Variants of a minibinder against the MIF4G domain of fission yeast nonsense-mediated mRNA decay protein 2

The surface covered by this 86-residue binder lay on a MIF4G domain of Schizosaccharomyces pombe nonsense-mediated mRNA decay protein 2. It was mostly helical, with a hydrophobic patch under the binder's third helix and a mixed aromatic and charged region facing the first two. All structures and binding changes described here were computational predictions, not laboratory observations.

Target sequence: DNFLLKLPSMVSLELTNEMALEFYDLNTKASRNRLIKALCTIPRTSSFLVPYYVRLARILSQLSSEFSTSLVDHARHSFKRMIHRKAKHEYDTRLLIVRYISELTKFQLMPFHMVFECYKLCINEFTPFDLEVLALLLESCGRFLLRYPETKLQMQSFLEAIQKKKLASALASQDQLVLENALHFVNPP

Starting binder sequence: SAKKLDLSEEEVEEIVSLYEMAANTQKDIGAAESDDVRIEIGGEGPYTPLEALEKAMELEAEGRKRLSSANPPKQREAFRRWMNFL

Modelled complex:
Amino acid sequence: DNFLLKLPSMVSLELTNEMALEFYDLNTKASRNRLIKALCTIPRTSSFLVPYYVRLARILSQLSSEFSTSLVDHARHSFKRMIHRKAKHEYDTRLLIVRYISELTKFQLMPFHMVFECYKLCINEFTPFDLEVLALLLESCGRFLLRYPETKLQMQSFLEAIQKKKLASALASQDQLVLENALHFVNPP
Amino acid sequence: SAKKLDLSEEEVEEIVSLYEMAANTQKDIGAAESDDVRIEIGGEGPYTPLEALEKAMELEAEGRKRLSSANPPKQREAFRRWMNFL
Repeated sequence: DNFLLKLPSMVSLELTNEMALEFYDLNTKASRNRLIKALCTIPRTSSFLVPYYVRLARILSQLSSEFSTSLVDHARHSFKRMIHRKAKHEYDTRLLIVRYISELTKFQLMPFHMVFECYKLCINEFTPFDLEVLALLLESCGRFLLRYPETKLQMQSFLEAIQKKKLASALASQDQLVLENALHFVNPP
Repeated sequence: SAKKLDLSEEEVEEIVSLYEMAANTQKDIGAAESDDVRIEIGGEGPYTPLEALEKAMELEAEGRKRLSSANPPKQREAFRRWMNFL
């Protein structure tokens, strides 16, 4: 209980490391389950916590793989639900979900095929909602995927596919600008 | 169990060194501006970024494997030092 109460204040690398070591001494099945639940329940207005929560999960995955697999399952499920619902007025929620995906990607906790599945879901229907989410993905982890040796070739292929679909689609001016700005951010000339 | 042996201070330092090399290599990969960059790991190399990534993963996995047999205080100390490299 006292451990979990400190999570909202865990806003530095040093505090995250300290809490990881503290948890090392508390590690039971029950405590793992409670911590995992807490790591998946960040308020939508507190997305600045995600990098530290994912860092904690990365560190604790050395003790139990369920820290990483549970966060990955949570983020993936939330993303798929978000794309299918297309709720226009929940921008903070979209930012939160994309932030989870992005941090899990950069920490190499999310298998890369699942990361690319997220991109593909946005490309499939290519609606204005999908383009907003796609732009968020590109801006948050696109450059990482384009520069990381293991993902570079597949990311190049995705960028080419996105550009081709953009040119083939009759996008509204705002949607075209949003997508073009994100693509320029990932791969500037 | 026979797997929980009292590692020496030197053996713990070797494990931590593997973790440090892996982490430093990941930082070098992240800093590489092109595939033409070559990376040296613990005096070995040069490696391309992709080769360096494979080597870094091997180093971390070896560290984890060797640590799994350590007594609990040594496991905890290596864990503490490892997280500082992330």

The first design combined Q26E in helix 1 with F79I in helix 3. Binder Q26 had grazed target Q108 and Y148, while F79 had rested against target Y24, I59, Q62 and L63. The pair ranked far worse than the start and was dropped. E26 hydrogen-bonded to Q108, but I79 kept only Y24 and Q62, and binder R76 came off target L21 and Y24. Losing the broad aromatic ring was the likelier cause, although neither replacement was tested alone.

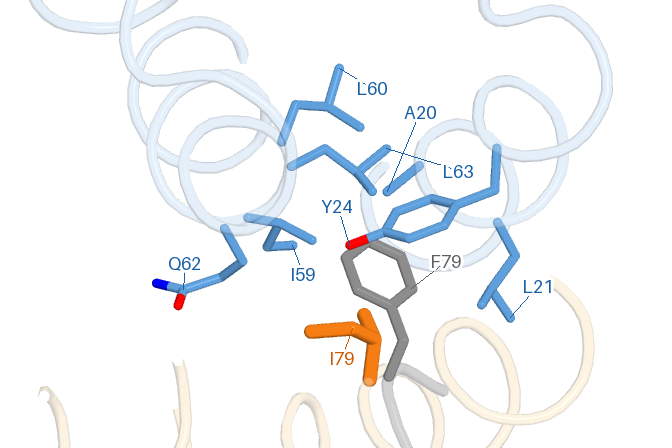
F79I, with the old side chain in gray, the new one in orange, and target residues including Y24, I59, Q62 and L63 in blue. In every panel, a dashed line is a polar contact in that particular model; the text follows the consensus of the predictions, so the two can differ.

P49R replaced a helix 2 proline that lightly touched target P149. The modelled interaction stayed about as strong, and the start remained the current lead. The arginine lay against P149 and hydrogen-bonded to the backbone of target R147, but its nearness to positively charged target K152 and lost contacts elsewhere may have offset this.

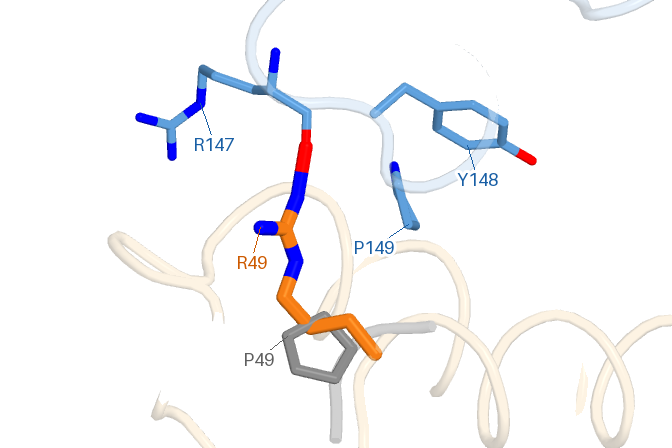
P49R beside target R147, Y148 and P149.

In helix 1, G30L added a side chain where glycine had only skimmed target R147. This design ranked better and became the current lead. The leucine settled against target F144, probably covering hydrophobic surface that glycine could not reach.

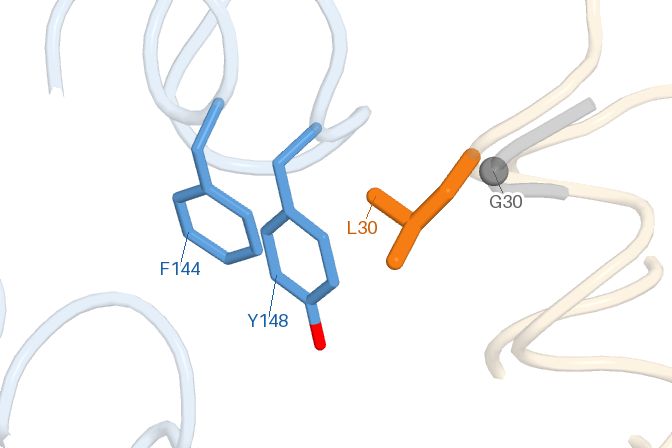
G30L with target F144 and Y148.

Q26W put a large ring in place of the glutamine at the fringe of target Q108 and Y148. Predicted binding hardly changed, and the replacement was not kept. Tryptophan contacted both residues and target F144, while binder R64 lost a hydrogen bond to target Q62, so the extra packing brought no net gain.

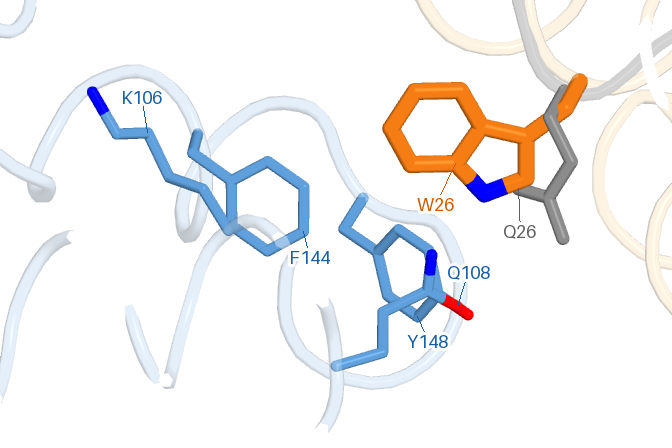
Q26W among target Q108, F144 and Y148.

Q26I exchanged the same loosely engaged glutamine for a compact, branched hydrophobe. The result was a better predicted binder and took over as the current lead. Isoleucine made no steady target contact, although the distant binder L86 gained packing against target R58. The local contacts did not explain the improvement.

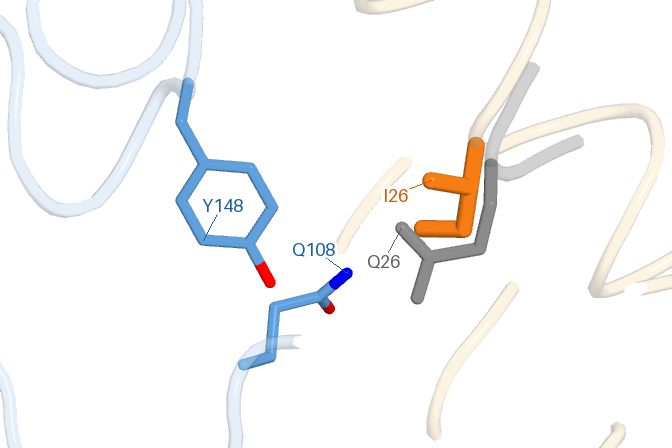
Q26I near target Q108 and Y148.

P72F replaced a helix 3 proline that brushed target Y24. The design ranked about level with the current lead, so proline stayed. The new ring leaned on Y24, but binder F79, M83 and L86 lost contact with target Q62, L21 and R58, respectively, which suggested a trade of one set of contacts for another.

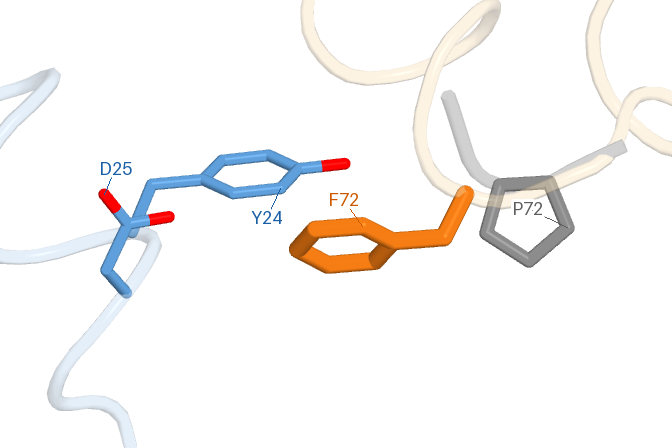
P72F next to target Y24 and D25.

L53A shortened a helix 2 leucine that sat against target Y148 and P149. The modelled interaction got weaker, and leucine was retained. Alanine scarcely reached either residue, and the losses elsewhere included a backbone hydrogen bond between binder L30 and target R147. A methyl group was probably too small to cover this surface.

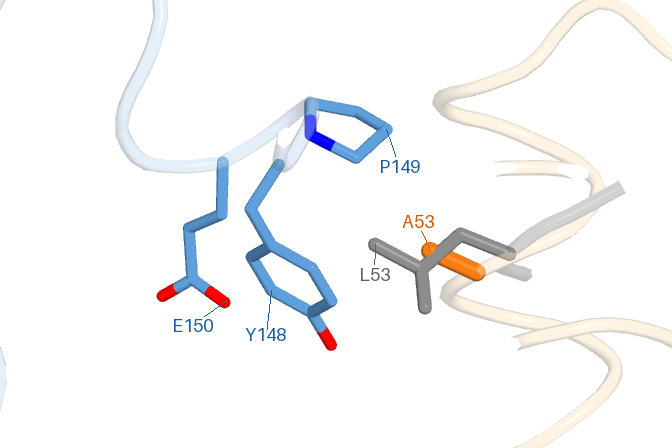
L53A facing target Y148, P149 and E150.

L53V gave the same position, over target Y148 and P149, a side chain of intermediate size. It was computed to be roughly neutral and was not carried forward. Valine held both contacts and added target E150. The L30 hydrogen bond disappeared here too, which pointed to missing bulk as alanine's main problem.

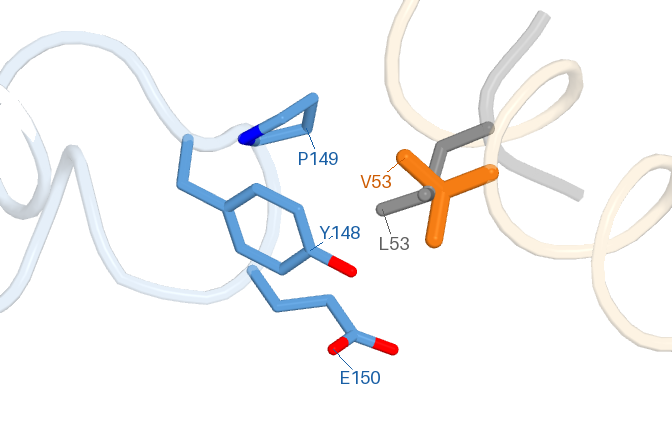
L53V facing target Y148, P149 and E150.

M57R and S68L were made together in helix 2, where neither original residue had steadily touched the target. The design ranked slightly better, and both replacements entered the current lead. R57 formed a salt bridge with target E150, and L68 made glancing contact with target Q62 and L63. Other packing shifted as well, and the small gain could not be assigned to either replacement.

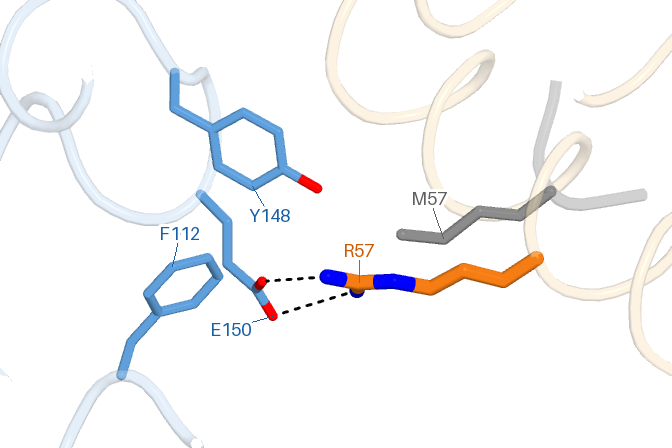
M57R with target F112, Y148 and E150.

I26Q restored the original glutamine where isoleucine now just reached target Q108. The ranking was essentially unchanged, and I26 stayed. Glutamine hydrogen-bonded to target Q108 and Y148, and binder R57 also bonded to Q108. These polar contacts may have made glutamine competitive, suggesting that isoleucine's earlier advantage depended on its surroundings.

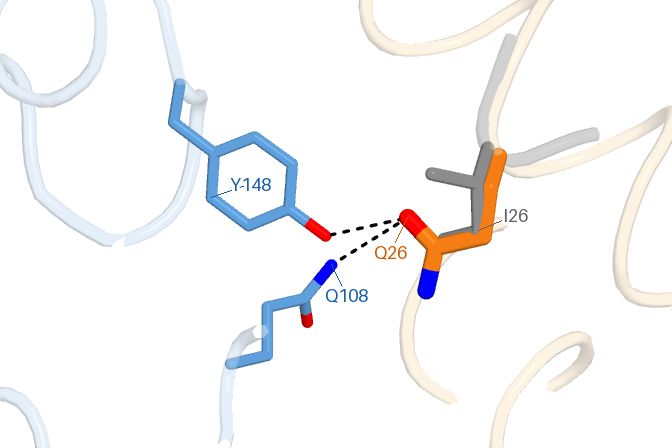
I26Q near target Q108 and Y148.

R57E reversed the charge of the binder residue paired with target E150. This design was expected to bind about as well as the current lead, which was retained. The salt bridge gave way to two neighboring negative charges, and binder L50 lost its contact with E150. The absence of a clear penalty implied that the bridge contributed little.

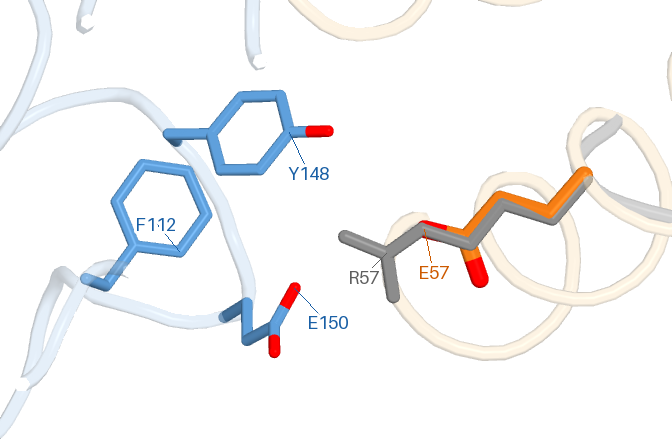
R57E with target F112, Y148 and E150.

R57H swapped the same salt-bridging arginine for a shorter, mostly neutral histidine. Modelled binding held steady, and arginine was kept. Histidine hydrogen-bonded to target Y148, and nearby gains and losses, especially around target P149, may have balanced out.

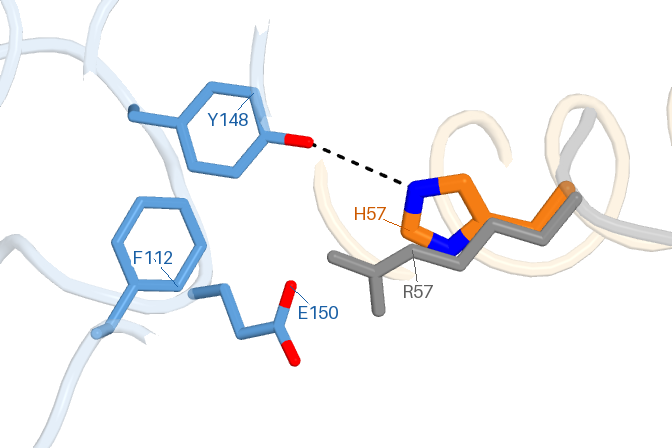
R57H with target F112, Y148 and E150.

R57F placed a nonpolar ring where arginine had paired with target E150. It ranked neither clearly better nor worse and was not adopted. Phenylalanine only grazed target Q108, Y148 and E150, while binder L53 regained target P149. Position 57 thus appeared tolerant of very different side chains.

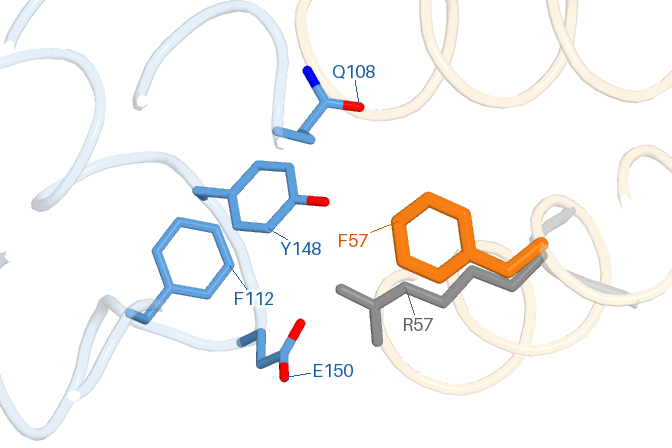
R57F among target Q108, F112, Y148 and E150.

In helix 3, R76F replaced an arginine that lay along target L21 and Y24 and formed a salt bridge with target D25. The design was a comparable predicted binder, leaving the current lead in place. Phenylalanine preserved both packing contacts without the bridge, so the charge seemed dispensable, though shifts elsewhere could have compensated for it.

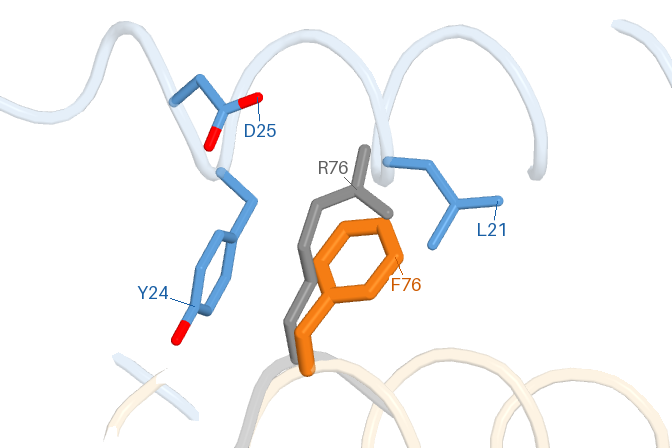
R76F beside target L21, Y24 and D25.

The best design overall carried Q26I, G30L, M57R and S68L. It ranked far better than the start, and its interface was predicted with confidence.

Final binder sequence: SAKKLDLSEEEVEEIVSLYEMAANTIKDILAAESDDVRIEIGGEGPYTPLEALEKARELEAEGRKRLLSANPPKQREAFRRWMNFL

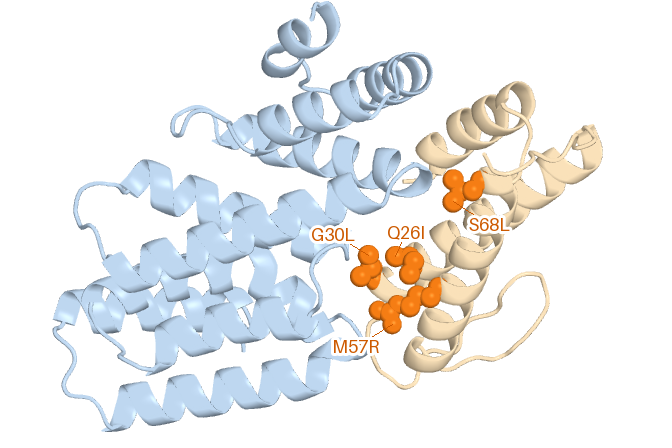
The final complex, with the target in pale blue, the binder in pale orange, and the side chains that differ from the start as orange spheres.

Taken together, the predictions favored hydrophobic coverage of two target regions. Around target L21, Y24 and I59, the interface was carried by binder F79, W82, M83 and L86, with either arginine or phenylalanine serving at 76. Around target F144, Y148 and P149, they favored leucine over glycine at binder position 30, and leucine or valine at 53. Binder D35 and E60 formed salt bridges with target K152 and R58, but, like W82, M83 and L86, they were never varied.

Isoleucine at binder position 26 helped in one background and matched glutamine in another, while position 57 accepted either charge or a ring. Added hydrogen bonds, salt bridges or aromatic contacts did not reliably improve predicted binding. The changes to avoid were trimming binder position 53 to alanine and, on the less certain evidence of a paired replacement, giving up the aromatic ring at 79.